# Mutational analysis of a helical minibinder against a Spirochaetota cupin

## The target surface

The binder covered a patch of strands and loops on a cupin type-2 domain-containing protein from a Spirochaetota bacterium. Aromatic, aliphatic and proline side chains lay there among lysines and an arginine. All structures and binding outcomes described here were computational predictions, and none was measured experimentally.

Target sequence: MYEHFVIRAWKERGELCEKPYKREIVPLFGPELRKVPEFNVNITYIDPFSRTQYHSHVIAELIWVLSGHGEVLMEKEKYALEPDTVLYVPKGVFHHIINNSPETMKLINVFAPGMNRAEQKKRVVTKDPPVEQGRD

Starting binder, 72 residues: MEMTNEEKIKILKMKLEFYEDLLEELLYPLADAVANGDDPEVPNFYFNEAIEARQQIRETEAELAEEEKKAN

A model of the two together, with the target as the first chain:
Amino acid sequence: MYEHFVIRAWKERGELCEKPYKREIVPLFGPELRKVPEFNVNITYIDPFSRTQYHSHVIAELIWVLSGHGEVLMEKEKYALEPDTVLYVPKGVFHHIINNSPETMKLINVFAPGMNRAEQKKRVVTKDPPVEQGRD
Amino acid sequence: MEMTNEEKIKILKMKLEFYEDLLEELLYPLADAVANGDDPEVPNFYFNEAIEARQQIRETEAELAEEEKKAN
């Protein structure tokens, strides 16, 4: 019986991030969610005219654009994003996703190996200005 | 193609705010690249991104002014 491994992602809700990073991050699988230790999988909905933090992490990430248009900045290089763009972010590479369009961008994020939220925060390095969010 | 004038104005205001915020935030990686003594290509990249953001601000302000005239 594998029903809890078949997720209707459109029925899931996630964390709403505040400006300037307005987006919804919907976790689907991970060590803390549905006990999937091998990887973390999220759906991310990036609001119109919004972005992710400019950051790096010590684990690799795969990003698949499902819908919408925008850009990724990887180190000092910029690439256009459109539906079915797939990119690999090597560990340690600084990047952010920019939605510079009036439509929501929907994408899948896969991280490997799987880590809990606290472990991910400790291994993320950002270059954005400090925000008044609590530190763990 | 059925976007109302009010909807266009709302979108242009979102776009303007986005680029204004982005321009301010590009200051930090630019300053870090200079302070770290990075290869000149690195600070030049962030400077050019800031120029592009500034251009988007100017163009968006002009579009917003034009759309606001239509609302009258």

On helix 1 of the binder, I11, M14, K15 and F18 gathered around target F49. Binder E17 and D21 formed salt bridges with target K19, binder E25 paired with target R51, and binder Y28 rested on target P129. On helix 2, F45 lay against target L73 and K76, binder E41 paired with target K76, and binder E49 and E52 paired with target K78.

Each design was compared with its parent, the best design up to that point, and its mutations were carried forward only where stated.

## Helix 1 at target F49

M14F+D21P was predicted to be strongly unfavorable for binding. In the parent, binder M14 lay against target P48 and F49, and binder D21 paired with target K19. The mutant could not be placed reliably on the target. Proline may have disrupted helix 1 while removing a salt bridge, although its effect was not separated from that of the bulkier phenylalanine.

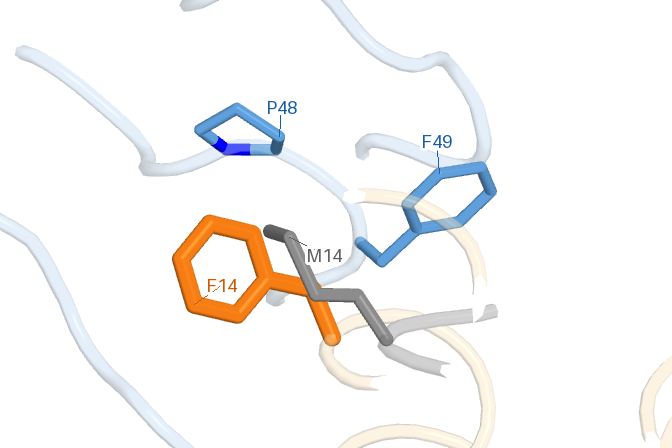
M14F beside target P48 and F49, with the old side chain in gray, the new one in orange and target residues in blue. Here and below, any dashes link polar atoms that lie close in one sampled model; a bond that most other predictions lack is treated as absent in the text.

When the binder underwent M14L, its complex was predicted to form about as readily. Leucine lost methionine's contact with target P48 and only grazed target F49, which suggested that close packing at position 14 contributed little. The starting design remained the parent.

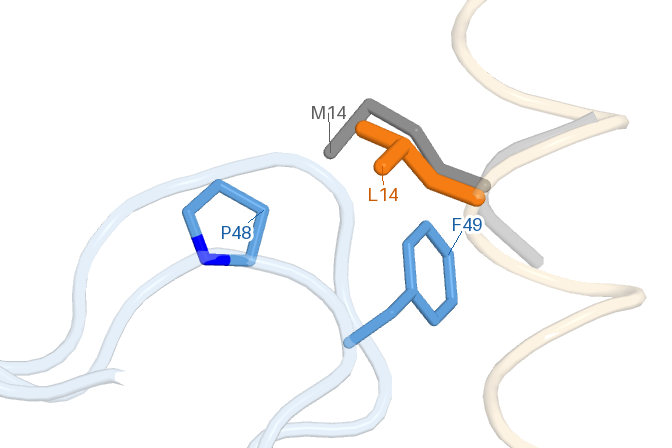
M14L with target P48 and F49.

## The target's K76 loop and the helix 1 contacts

With F45M in place, predicted binding rose. Phenylalanine had contacted target L73 and K76, whereas methionine kept K76 and reached target Y54 and E75. Binder Y46 also gained contact with target Y54. The slimmer, flexible side chain may have let helix 2 settle better against these loops. This design became the parent.

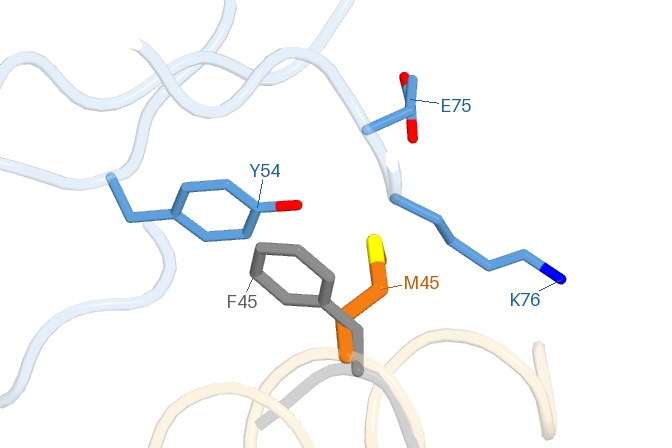
F45M with target Y54, E75 and K76, the earlier binder superimposed on the new pose.

The computed effect of F18Y+D21S+M45E was strongly unfavorable, and no dependable binding mode emerged. Binder F18 had sat against target F49, S50 and I98, a largely nonpolar site that might accommodate a hydroxyl poorly. Serine removed the charge that had paired with target K19, and glutamate placed an acid where methionine had met target E75. Any of these could have contributed.

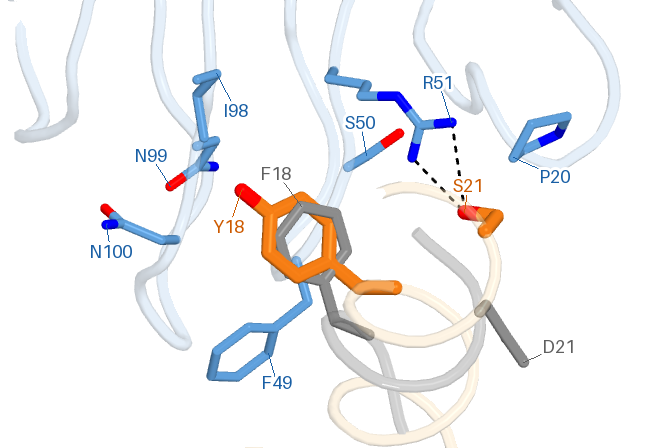
F18Y and D21S with target residues including F49, S50, R51 and I98.

Once K15M+M45R was made, modelled recognition of the target deteriorated. Binder K15 had leaned on target F49, and binder M45 on target Y54, E75 and K76, but the mutant's position was uncertain. Repulsion between the new arginine and target K76 was plausible, though neither mutation was tested alone.

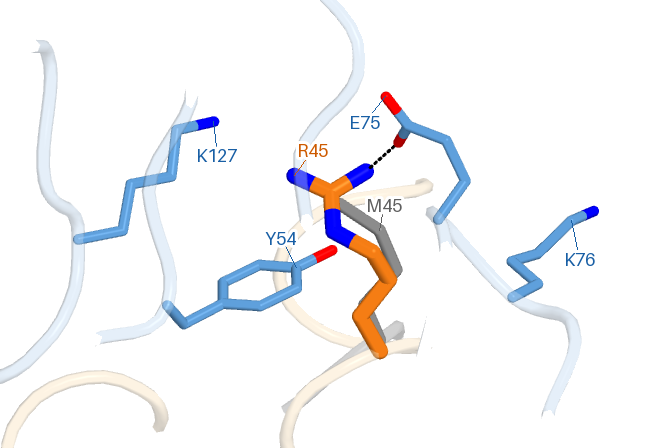
M45R with target Y54, E75, K76 and K127.

## The target loop from K127 to P130

Here Y28G lowered predicted binding. The tyrosine had covered target P129 and P130, and glycine made no lasting contact. On helix 2, M45 also lost target E75, and Y46 lost target Y54. Aromatic rings stack well on proline, so this tyrosine probably helped seat the whole binder.

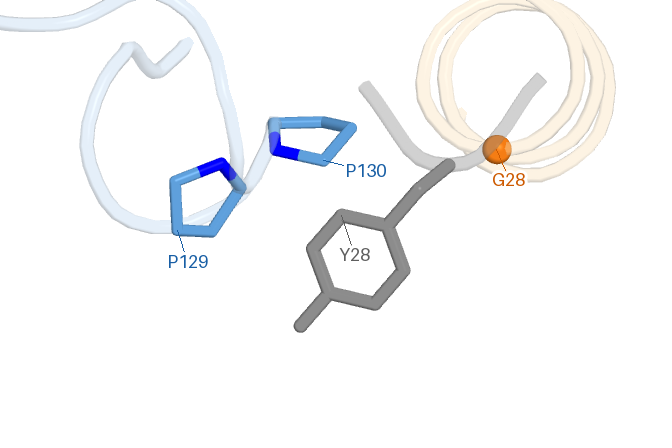
Y28G beside target P129 and P130.

V42I was roughly neutral for predicted binding and was not retained. Both valine and isoleucine merely brushed target K127, so the extra carbon apparently found little to engage.

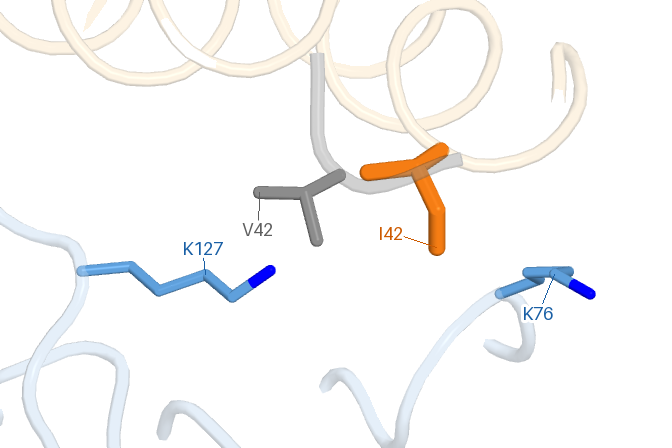
V42I with target K76 and K127.

## The patch around target F49 and I98

When the binder underwent F18W, its complex was predicted to form far less readily. Phenylalanine had fitted against target F49, S50 and I98, whereas the tryptophan design had no well-defined placement. Aromatic character alone was evidently insufficient, and the larger indole may have exceeded the available space.

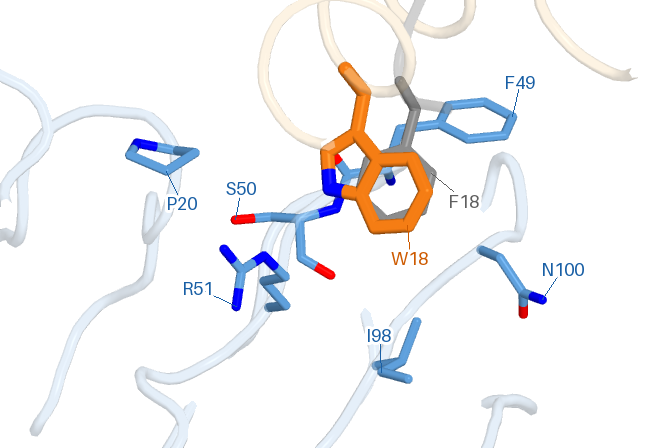
F18W with target residues including F49, S50, I98 and N100.

With I11L+M14F+V42A in place, computed binding fell sharply. In the parent, binder I11 contacted target F49 and P102, binder M14 contacted target F49, and binder V42 lay at the margin near target K127. The new contacts could not be assigned. Both designs containing M14F fared badly, hinting that a rigid ring crowded target F49, but each carried other mutations.

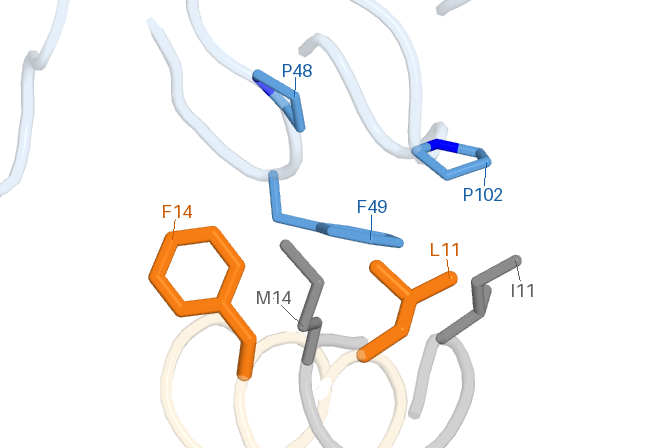
I11L and M14F with target P48, F49 and P102.

## Target Y54 and the basic residues

The predicted effect of E25D+Y46W was favorable for binding, and both mutations were carried forward. Binder E25 had touched target P20 and paired with target R51. The shorter aspartate kept R51, added a salt bridge to target R135 and lay against target P129. At binder position 46, tryptophan retained target Y54 but lacked tyrosine's contact with target K127, while binder M45 lost target E75. The added charge pairing or the broader ring could have accounted for the gain.

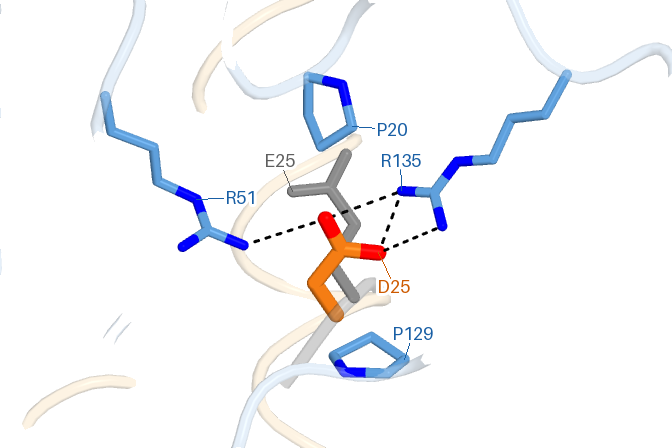
E25D with target P20, R51, P129 and R135.

Once E17W+F18N+D21W was made, predicted recognition deteriorated severely, leaving no trustworthy model of the complex. Bulky tryptophans replaced the acids that had paired with target K19, and a small polar amide replaced the ring against target F49, S50 and I98. Charge pairing and nonpolar packing were probably lost together.

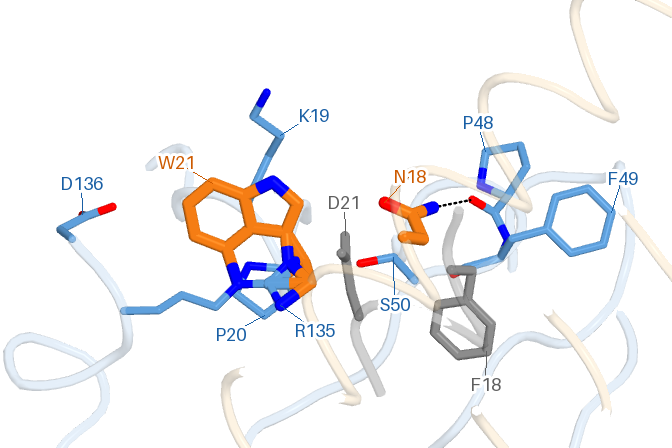
F18N and D21W with target residues including K19, P20, F49 and S50.

Here E41R lowered computed binding. The glutamate had lain along target K76 and formed a salt bridge with it, whereas arginine found no stable partner. The charge reversal likely turned attraction into repulsion.

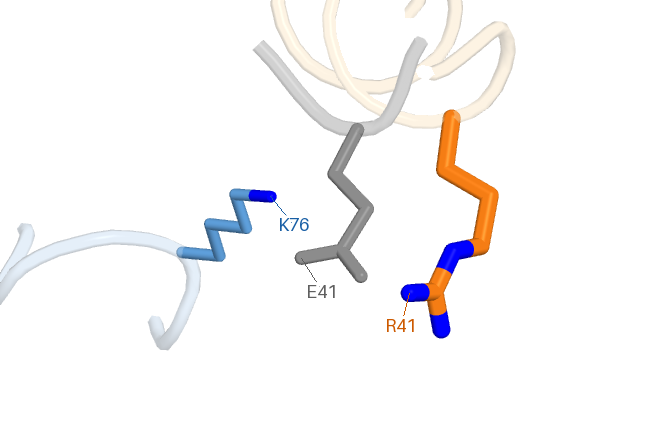
E41R beside target K76.

## The aromatic contacts of helix 1

F18V was predicted to be highly unfavorable for binding. Without the ring against target F49, S50 and I98, the binder had no reliable orientation. Valine is hydrophobic but short and less suited to a helix. Together with F18W, this suggested a site that needed phenylalanine's particular size and shape.

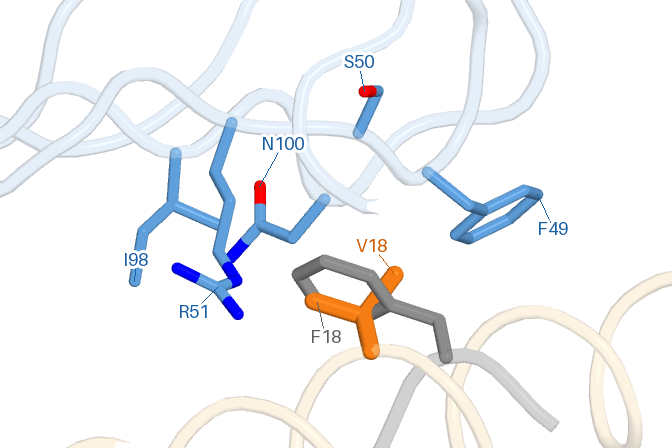
F18V with target F49, S50, R51, I98 and N100.

When the binder underwent Y28I, the complex was expected to form less readily. Isoleucine kept target P129 but lost P130, and a new contact between binder P29 and target P129 did not compensate. As with glycine, the result pointed to the value of a flat ring spanning the target's adjacent prolines.

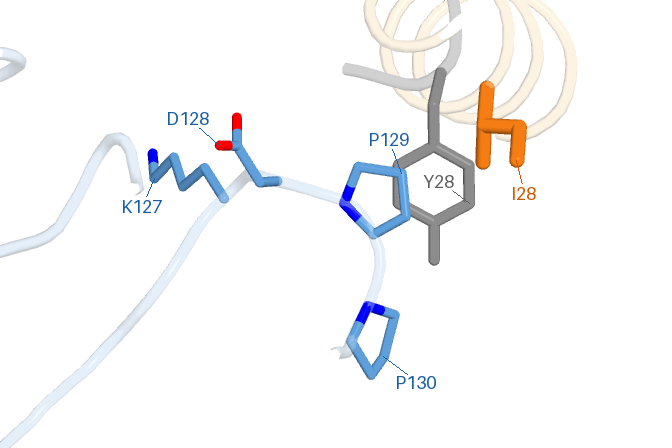
Y28I with target K127, D128, P129 and P130.

## Helix 2 at target L73, K76 and K78

With E49D in place, predicted binding fell steeply. Aspartate preserved glutamate's salt bridge with target K78 but lost its packing against target L73. A hydrogen bond from binder Y19 to target N100 also disappeared. Keeping the charge was therefore insufficient, and the shorter side chain may have sacrificed nonpolar contact while shifting the binder.

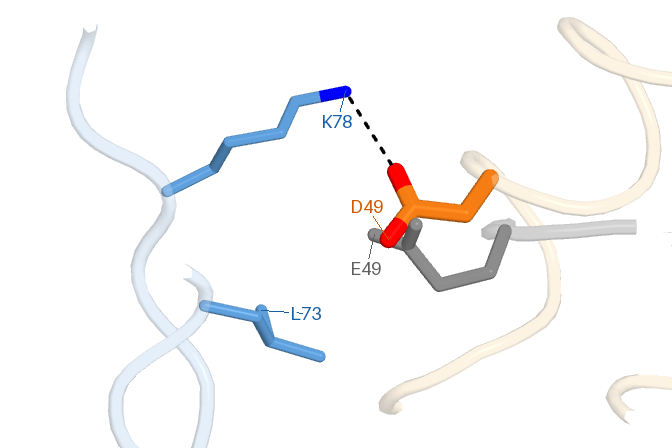
E49D with target L73 and K78.

The modelled effect of E41K was unfavorable for binding. Like arginine, lysine lost the packing and salt bridge with target K76 and made no persistent contact in their place. The two reversals supported a preference for an acid opposite this target lysine.

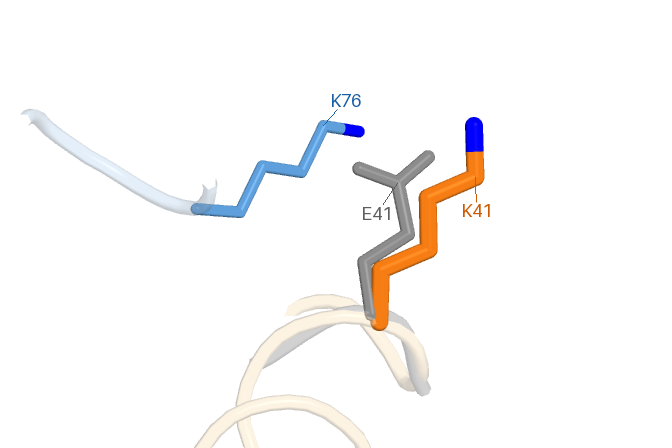
E41K beside target K76.

Once E49L was made, predicted recognition improved, and this design became the parent. Leucine gave up glutamate's salt bridge with target K78 and its closer packing against target L73, touching each only lightly. These contacts did not explain the gain. Leucine's high helix propensity, or the lower cost of shielding it from water, may have helped.

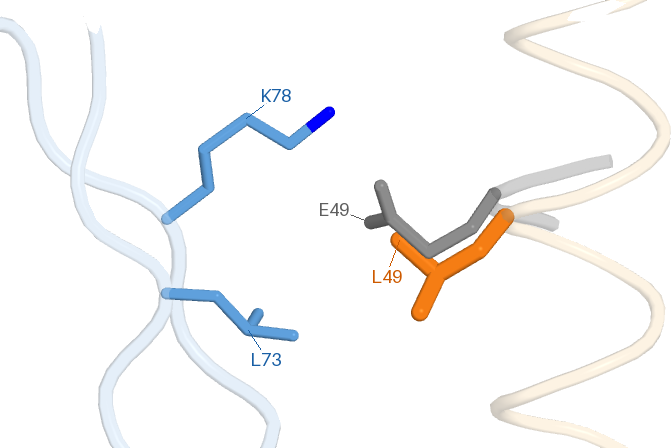
E49L with target L73 and K78.

Here L49N lowered predicted binding. Asparagine skimmed target L73 and K78 much as leucine had, and binder W46 gained contact with L73, so the contacts again offered no clear cause. Asparagine and aspartate are both short, polar and weaker helix formers than leucine or glutamate, which could explain why both did poorly at this position.

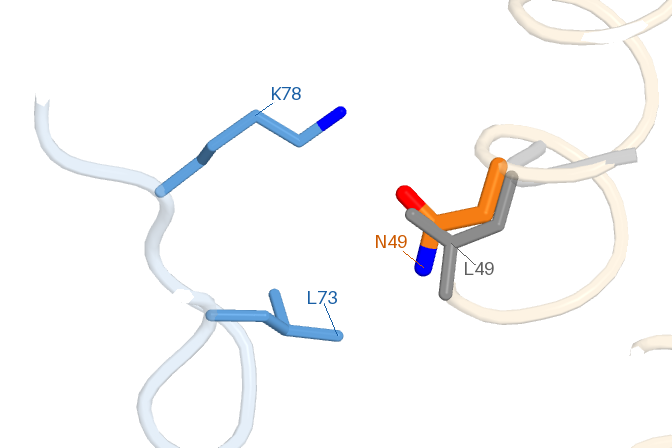
L49N with target L73 and K78.

## Helix 1 at target K127 and D128

P29F+I57V+K69A was predicted to be favorable for binding, and all three mutations were kept. Binder P29 had only just reached target K127, whereas phenylalanine packed against target K127 and D128. Binder W46 gained target L73, while binder F18 and L22 lost target R51 and binder Y28 lost target D128. Binder positions 57 and 69 had no sustained target contact before or after. P29F was thus the likeliest contributor, through added surface or removal of a helical proline, although it was not tested alone.

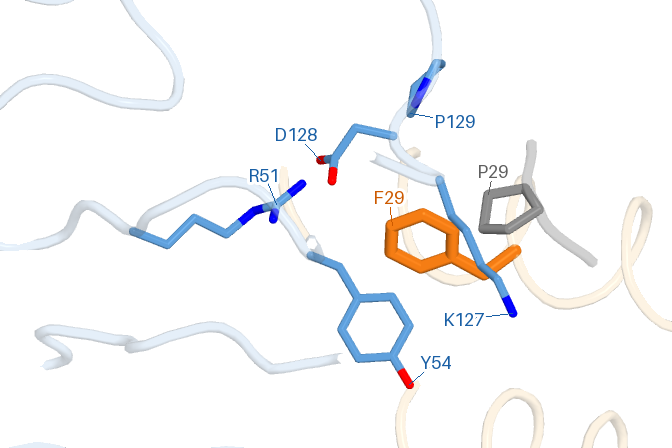
P29F with target R51, Y54, K127, D128 and P129.

## The complete interface

This last design was the best overall and was predicted to bind far better than the starting binder. It carried E25D+P29F+F45M+Y46W+E49L+I57V+K69A, and its interface was modelled with confidence.

Final binder: MEMTNEEKIKILKMKLEFYEDLLEDLLYFLADAVANGDDPEVPNMWFNLAIEARQQVRETEAELAEEEAKAN

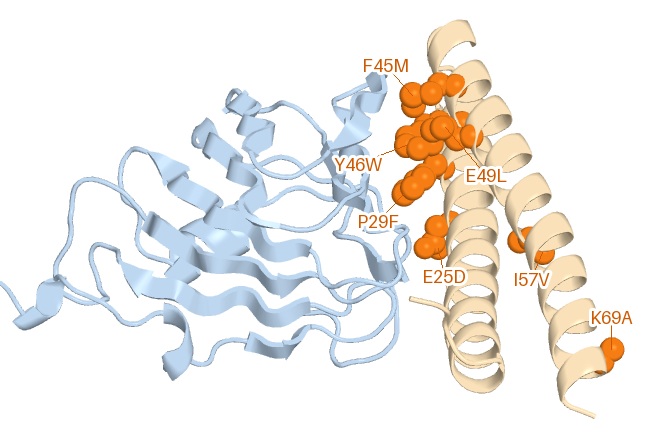
The final complex, with the target in pale blue, the binder in pale orange and side chains that differ from the start as orange spheres.

The predictions favored a binder with well-fitted nonpolar contacts and acids opposite the target's basic residues. On helix 1, the clearest requirements were phenylalanine at position 18, against target F49, S50 and I98, and tyrosine at 28, against target P129. Binder I11, M14 and K15 completed the packing around target F49, with leucine tolerated at 14. On helix 2, the preferred residues were flexible methionine at 45, against target K76, and leucine at 49, which packed against target L73 in the final complex. Binder F29 and W46 supplied further aromatic contact, although each arrived with other mutations.

Among the binder's acids, E41 opposite target K76 had the most direct support. The final model also paired binder E17 and D21 with target K19, binder E52 with target K78, and binder D25 with target R51, despite the nearby like charge of target D128.

The predictions disfavored a larger or smaller side chain at binder position 18, loss of the ring at 28, a positive charge at 41, and short polar residues at 49, even one that preserved the salt bridge. On the weaker evidence of combined mutations, they also argued against phenylalanine at 14, replacing the aspartate at 21, and a charged residue at 45.